The target is an anti-sigma factor antagonist.

Target sequence: MALTIASREVDGVTVLDLNGRITLGEGSVQLREAVRDLISKGSKNILLNMGDVNYIDSSGLGELVSAFTTAKNQGASVKLLGLTKKVKDVLQLTKLYTVFDIYDDEASAIASYK

Starting binder sequence: DKYLEEFYEFLELLRKYLTPEEIEKLEHYAIMFWIYVKVAEMKGGESLKEVEEYYRLAREALKELIEKYKDNPEAKKILEEFLRTTEEFYEEFQ

Predicted complex (target, then binder):
């Protein structure tokens, strides 16, 4: 199952609704390109909705870290919304859970950019 | 990041030569190595044991694959560039 990405705007925050798998190849490339495109267009507040992401491999983790650090270096902010149990377990096992700003509720995530 | 993009490019090029299991293993070691270097940099250059562990694992995997694919010049060249790039990234972190 491939990754699909839908974009929407909420109160100055660009929300990317991710669905499927973030893995080496198409999934990781789609995520990388979507985030890089937003940053190149000047988006400062980017929220990744992970609620329908059911699998992530090391390449997907790499793209999450890259999105976070690239955004930070350019004065933007990337945050995560709605981790599934599988993804949350992976982030905890790899000690990456505390690296990201993670929210369970979209309204709270949106408010955090204010 | 330049190194992450290069690692992905190497892995994609290697897909036509290596088995899926070999790709998965190499991906895991190389990308986790990159990740932990970035985590260490976010912590002000703090030495993390995971950097050393995954650096060693990535280098060992690459050296084993270079030997296994020594009779395939295209695969061997990509693997040698991957190893060189991995070592360069580590040296820049140090």
């Amino acid at each position: 199952m491939a990754l699909t990405i839908a974009s929407r705007e909420v109160d100055g925050v660009t929300v990317l609704d991710l669905n499927g798998r973030i893995t080496l190849g198409e999934g990781s490339v789609q995520l990388r390109e979507a985030v890089r495109d937003l940053i190149s267009k000047g988006s400062k507040n980017i929220l990744l909705n992970m609620g329908d992401v059911n699998y992530i491999d090391s390449s997907g983790l790499g793209e999450l870290v890259s999105a976070f650090t690239t955004a930070k270096n350019q004065g933007a902010s990337v945050k995560l919304l709605g981790l599934t149990k599988k993804v949350k377990d992976v982030l905890q096992l790899t000690k990456l859970y505390t690296v990201f700003d993670i929210y369970d509720d979209e309204a709270s995530a949106i408010a955090s950019y204010k | 990041d330049k190194y992450l993009e290069e690692f992905y490019e190497f892995l994609e090029l290697l897909r036509k030569y290596l088995t899926p299991e070999e790709i998965e293993k190499l991906e895991h070691y190389a990308i986790m190595f990159w990740i932990y270097v970035k985590v260490a940099e976010m912590k002000g250059g703090e030495s993390l044991k995971e950097v050393e562990e995954y650096y060693r694992l990535a280098r060992e995997a690459l050296k084993e694959l270079i030997e296994k694919y020594k009779d395939n010049p295209e695969a061997k060249k990509i693997l040698e560039e991957f190893l060189r790039t991995t070592e360069e990234f580590y040296e820049e972190f140090q």

The structures and binding effects described here are computed predictions, presumably reasonable, and none has been measured.

## Mutant 1

Q: What happens when the binder's arginine 15 goes to asparagine, tyrosine 36 to methionine and lysine 38 to tyrosine?

A: Predicted affinity decreases sharply from the start, which remains the running best. In helix 1, Asn15 loses arginine's packing against target Leu24. In helix 2, Met36 touches target Thr94 but lacks the hydroxyl that hydrogen-bonded to its backbone. Tyr38 gains contacts with target Val65, Thr69, Leu96 and Val99, apparently without compensating.

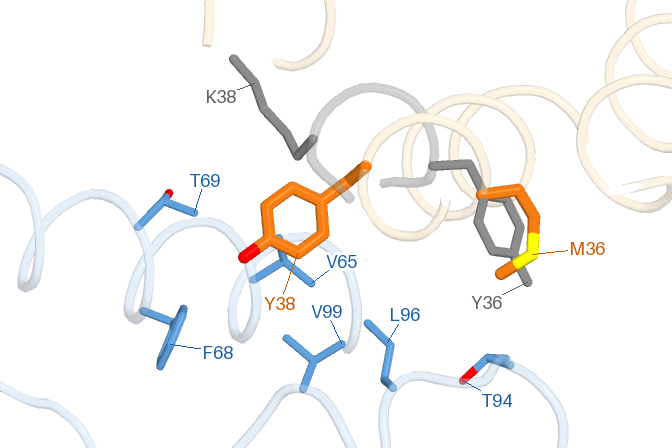
Lysine 38 to tyrosine and tyrosine 36 to methionine, with old side chains gray, new ones orange and target residues, including Val65 and Thr94, blue. In every panel, a dashed line is a polar contact in that particular model; the discussion ignores those that don't recur across predictions.

## Mutant 2

Q: How do histidine 28 to glutamine and isoleucine 31 to lysine, both in binder helix 2, fare?

A: The pair scores far below the running best. His28 hydrogen-bonded to target Ser58 and Ile31 rested against it, but the mutant cannot be placed reliably on the target. Burying lysine's charge may be the problem.

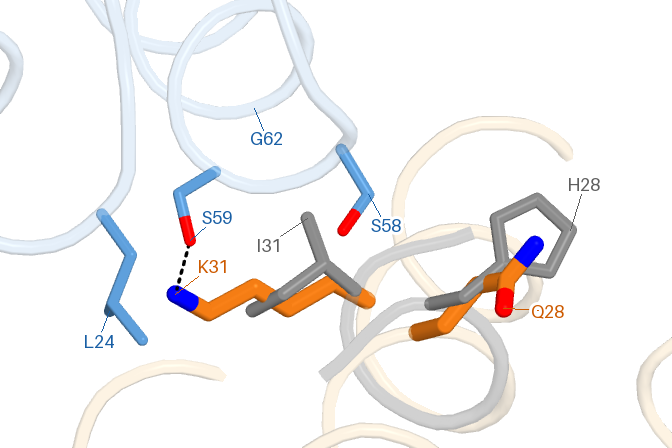
Isoleucine 31 to lysine and histidine 28 to glutamine, near target Ser58 and Ser59.

## Mutant 3

Q: What follows from leucine 4 to histidine and glutamate 27 to lysine?

A: Predicted affinity is essentially unchanged. Binder Lys27, in helix 2, turns a repulsion with target Asp57 into a salt bridge but gives up glutamate's hydrogen bonds to target Ser59, so the effects may cancel. Position 4, in helix 1, only grazes the target either way.

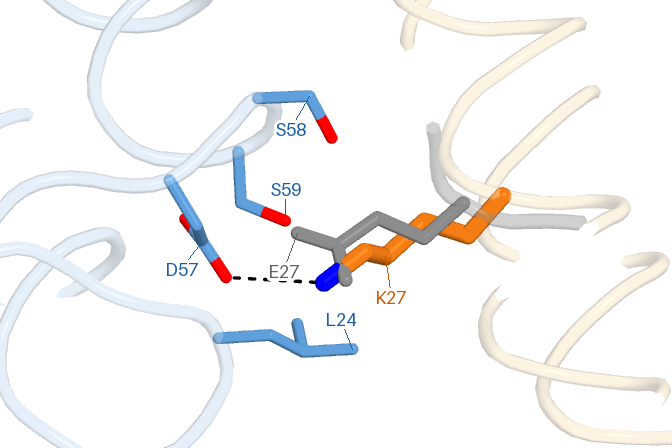
Glutamate 27 to lysine, near target Asp57 and Ser59.

## Mutant 4

Q: What do tyrosine 8 to threonine and isoleucine 31 to threonine do?

A: The mutant scores level with the running best. Binder Tyr8, in helix 1, lay against target Leu24 and Arg32 and hydrogen-bonded to Ser59 and Glu63, whereas Thr8 merely brushes Arg32. Binder Thr31 still meets target Ser58. The tyrosine seems less important than its many contacts suggest.

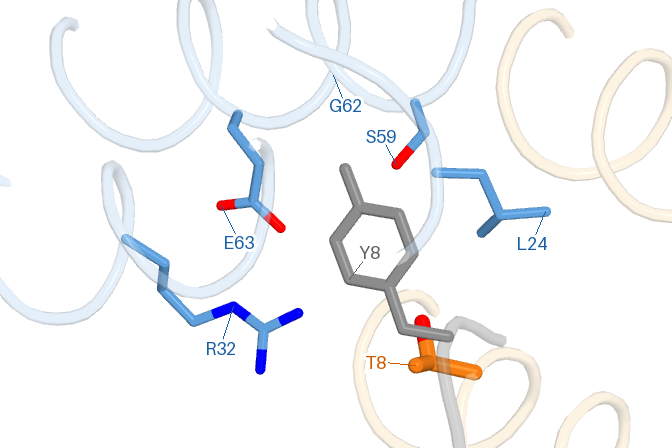
Tyrosine 8 to threonine, near target Arg32 and Glu63.

## Mutant 5

Q: And tyrosine 8 to glutamine with methionine 32 to asparagine?

A: This is computed to be strongly unfavorable. Binder Gln8 hydrogen-bonds to target Arg32 and Glu63. In helix 2, the short, polar Asn32 loses methionine's packing against target Ser58 and Thr94. Since position 8 has already tolerated a smaller residue, Asn32 is the likelier cause.

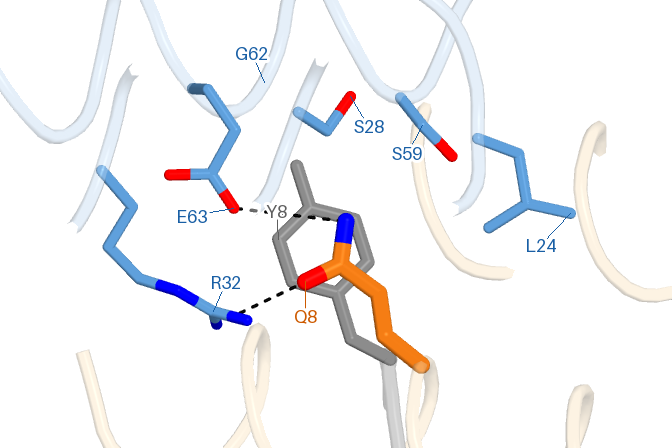
Tyrosine 8 to glutamine, near target Arg32, Ser59 and Glu63.

## Mutant 6

Q: What comes of isoleucine 35 to methionine and tyrosine 36 to phenylalanine?

A: Predicted affinity decreases steeply, and no dependable binding arrangement emerges. Binder Ile35, in helix 2, sat against target Leu61, Gly62, Val65 and Leu96, where a longer side chain may not fit. Phenylalanine also cannot make the hydrogen bond to target Thr94.

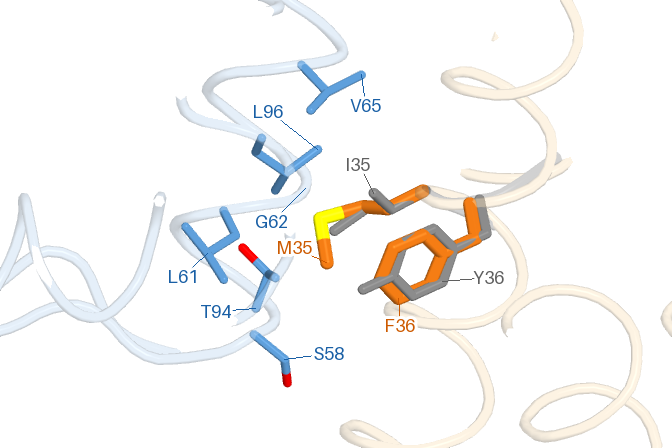
Isoleucine 35 to methionine and tyrosine 36 to phenylalanine, near target Leu61, Thr94 and Leu96.

## Mutant 7

Q: What if tyrosine 36 to phenylalanine comes with lysine 38 to glutamine?

A: The mutant falls far below the running best. Binder Phe36 lies against target Thr94 without the backbone hydrogen bond, while Gln38 makes closer contact with target Val65. The missing hydroxyl is a plausible cause, though neither edit is tested alone.

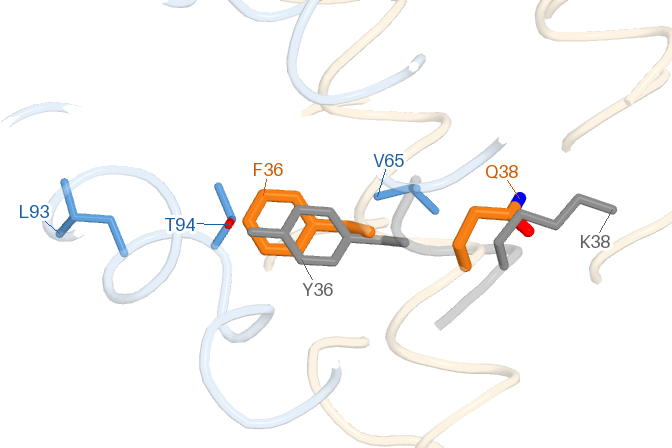
Tyrosine 36 to phenylalanine and lysine 38 to glutamine, near target Val65 and Thr94.

## Mutant 8

Q: How does the binder take glutamate 27 to lysine, isoleucine 35 to leucine and lysine 38 to tryptophan?

A: The combination is computed to be highly unfavorable, and its position on the target is uncertain. Lys27 was tolerated earlier, so suspicion falls on leucine's different branching or tryptophan's bulk, both near target Val65.

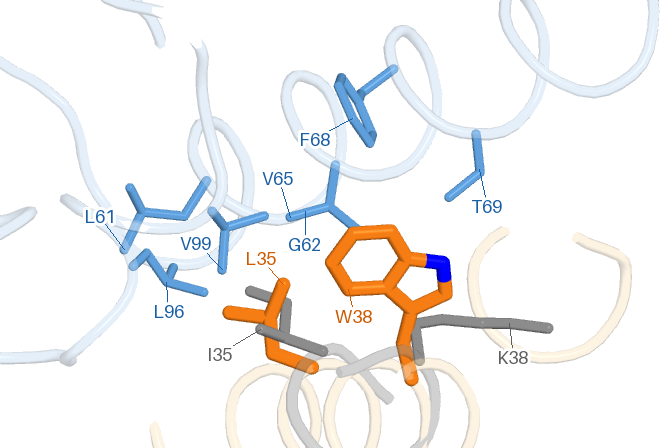
Isoleucine 35 to leucine and lysine 38 to tryptophan, near target Val65 and Leu96.

## Mutant 9

Q: What is the effect of glutamate 12 to lysine and glutamate 27 to leucine?

A: Predicted affinity hardly moves. Binder Leu27 packs against target Leu24 and Ser59, shedding both the repulsion with Asp57 and the hydrogen bonds to Ser59. Lys12, in helix 1, loses only glancing contacts.

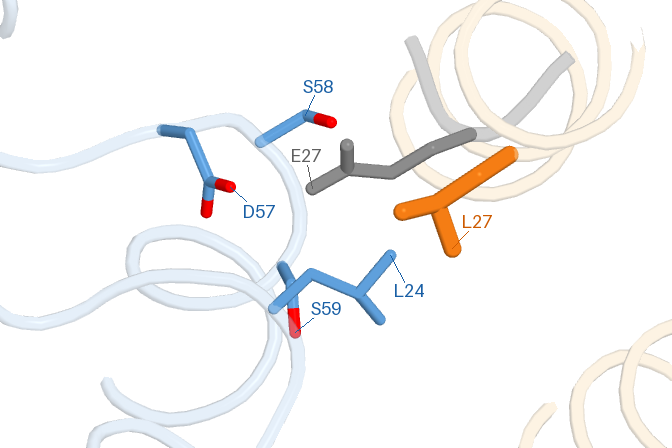
Glutamate 27 to leucine, near target Leu24, Asp57 and Ser59.

## Mutant 10

Q: Where do isoleucine 35 to valine and serine 47 to phenylalanine lead?

A: Predicted affinity increases, making this the running best. Binder Phe47, in a loop, reaches target Lys95 and Val99, where serine had no lasting contact. Val35 keeps only target Leu96, but binder Met32 now meets target Leu61 and binder Val39 meets target Val65. The new ring, closer seating of helix 2, or both could explain the gain.

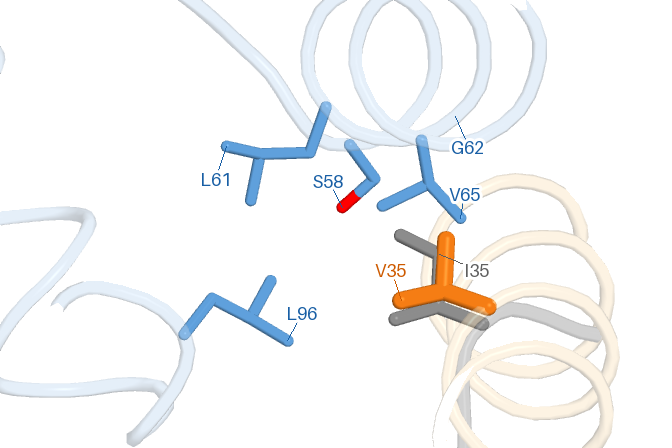
Isoleucine 35 to valine, near target Leu61, Val65 and Leu96.

## Mutant 11

Q: What about tyrosine 8 to glutamine, histidine 28 to glutamate and valine 39 to alanine?

A: The result is computed to be roughly neutral. Binder Gln8 makes no persistent contact, Glu28 loses the hydrogen bond to target Ser58, and Ala39 in helix 2 loses valine's packing against target Val65 and Val99. New contacts from binder Ile31, Tyr36 and Lys38 may offset these losses.

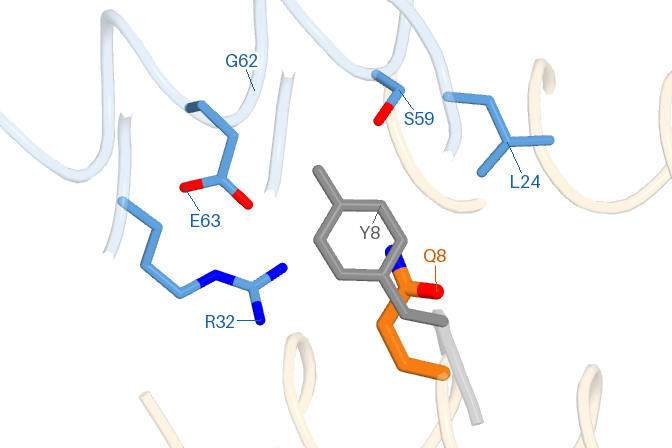
Tyrosine 8 to glutamine, near target Leu24, Arg32 and Glu63.

## Mutant 12

Q: How does tyrosine 8 to glutamine fare alongside histidine 28 to threonine?

A: This mutant scores above the running best and replaces it. Binder Gln8 touches target Leu24 and hydrogen-bonds to Arg32 and Glu63, as suits an amide that both accepts and donates. Binder Leu4 and Glu5 gain packing, while Thr28 only skims target Ser58. Gln8 also appeared in mutants that did not improve, so any benefit seems to depend on context.

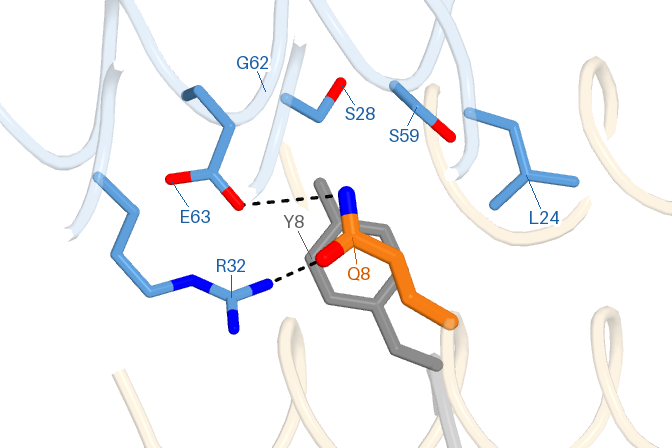
Tyrosine 8 to glutamine, near target Leu24, Ser28, Arg32 and Glu63.

## Mutant 13

Q: What results from isoleucine 31 to serine and valine 35 to alanine?

A: Predicted affinity decreases. Binder Ser31 still touches target Ser58, but Ala35 trades target Leu96 for Val65, and helix 1 loses several contacts. Two such small side chains may leave the interface underfilled.

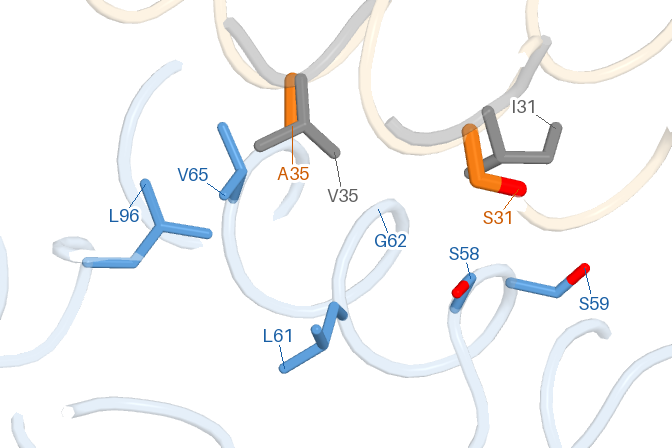
Valine 35 to alanine and isoleucine 31 to serine, near target Ser58, Val65 and Leu96.

## Mutant 14

Q: What happens with glutamate 27 to alanine, phenylalanine 47 to leucine and glutamate 50 to aspartate?

A: The set is computed to be favorable and becomes the running best. Binder Ala27 removes the repulsion with target Asp57, and its backbone hydrogen-bonds to target Ser58. Leu47 stays against target Lys95, while Asp50 in helix 3 keeps the salt bridge to that lysine and adds packing. Removing the charge at 27 brought no gain in earlier mutants, so small size or the other edits may matter.

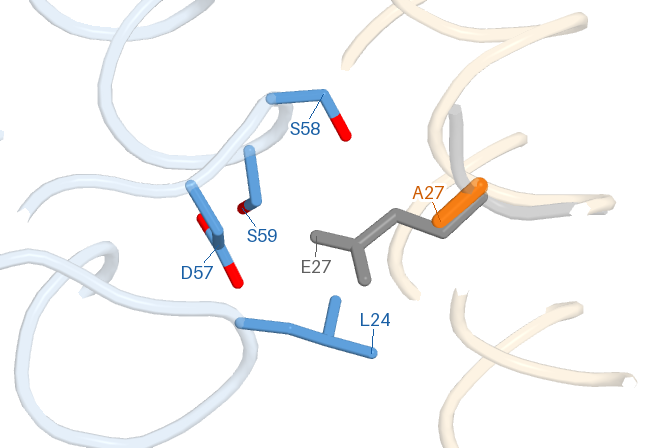
Glutamate 27 to alanine, near target Asp57, Ser58 and Ser59.

## Mutant 15

Q: How do valine 35 to leucine, valine 39 to methionine and aspartate 50 to tryptophan compare?

A: They score far below the running best. Binder Leu35 and Met39 touch more of the hydrophobic patch around target Leu96, but Trp50 forfeits the salt bridge to target Lys95, and binder Met32 leaves target Leu61. Crowding, the lost charge pair, or both may be responsible.

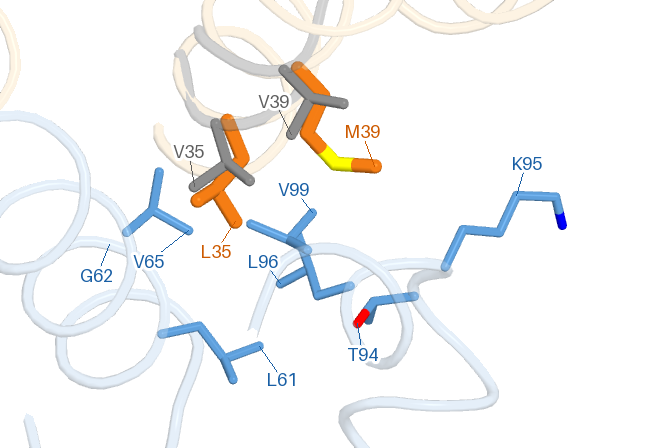
Valine 35 to leucine and valine 39 to methionine, near target Leu61, Leu96 and Val99.

## Mutant 16

Q: What do leucine 4 to tyrosine and arginine 15 to methionine do to binder helix 1?

A: Predicted affinity decreases greatly. Tyr4 adds hydrogen bonds to target Ser59 and Glu63, yet binder Glu5 loses its salt bridge to target Arg32. Met15 gives up arginine's packing and backbone hydrogen bond at target Leu24. Those losses appear to outweigh the new bonds.

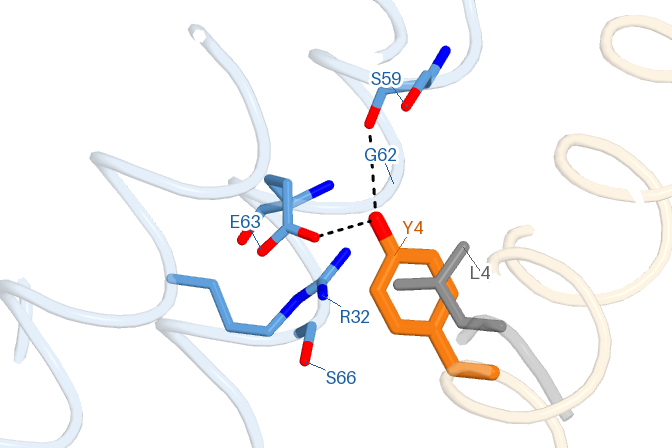
Leucine 4 to tyrosine, near target Ser59, Glu63 and Ser66.

## Mutant 17

Q: What follows from glutamate 12 to methionine, tryptophan 34 to tyrosine and threonine 85 to alanine?

A: The mutant scores about even with the running best and is not kept. Binder Met12 adds target Gly25 to its Leu24 contact, perhaps balancing Tyr34 in helix 2, which loses most of tryptophan's packing against target Gly62, Val65 and Ser66. Position 85, in helix 4, makes no steady contact.

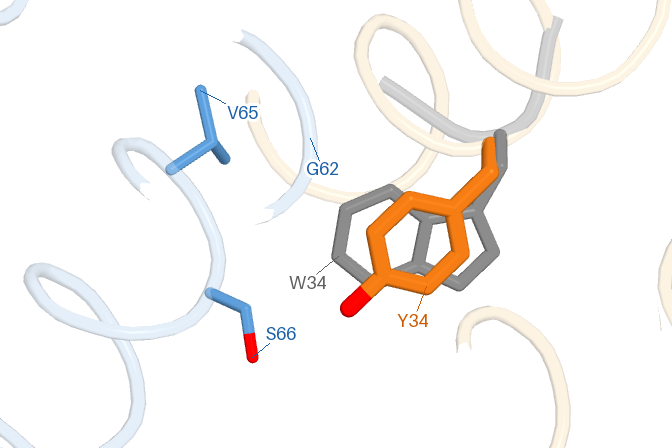
Tryptophan 34 to tyrosine, near target Gly62, Val65 and Ser66.

## What the target wants

Mutant 14 is the best overall, with predicted affinity far above the start and a confidently modelled interface. It carries Gln8, Ala27, Thr28, Val35, Leu47 and Asp50.

Final binder sequence: DKYLEEFQEFLELLRKYLTPEEIEKLATYAIMFWVYVKVAEMKGGELLKDVEEYYRLAREALKELIEKYKDNPEAKKILEEFLRTTEEFYEEFQ

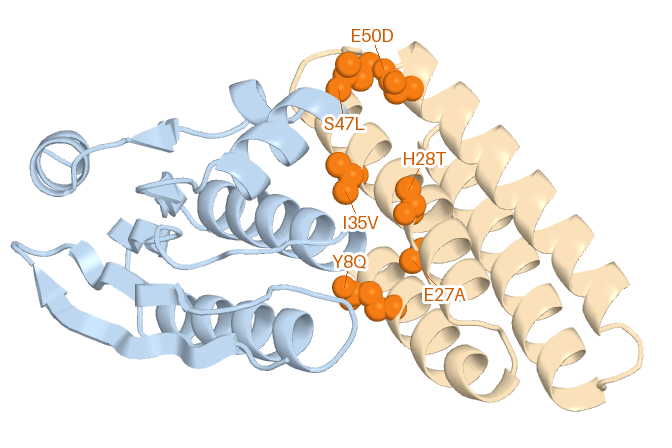
The final complex, with target pale blue, binder pale orange and side chains that differ from the start as orange spheres.

Because edits came in groups, individual preferences are inferences. The predictions favor nonpolar side chains along binder helix 2: Ile31 and Met32 beside target Ser58, and a compact, beta-branched valine at 35 against target Leu96. They favor keeping Tyr36 bonded to the backbone of target Thr94, and meeting target Lys95 with a hydrophobic residue at 47 and an acid at 50. In helix 1, they favor Arg15 at target Leu24 and accommodate Gln8 between target Arg32 and Glu63. Binder positions 27 and 28 accept varied residues, with small, uncharged ones in the best design.

The predictions argue against leucine or methionine at 35, lysine at 31, asparagine at 32, and shrinking 31 and 35 together to serine and alanine. Every mutant replacing Arg15, Tyr36 or Lys38 scores far lower, even when the new side chains add contacts.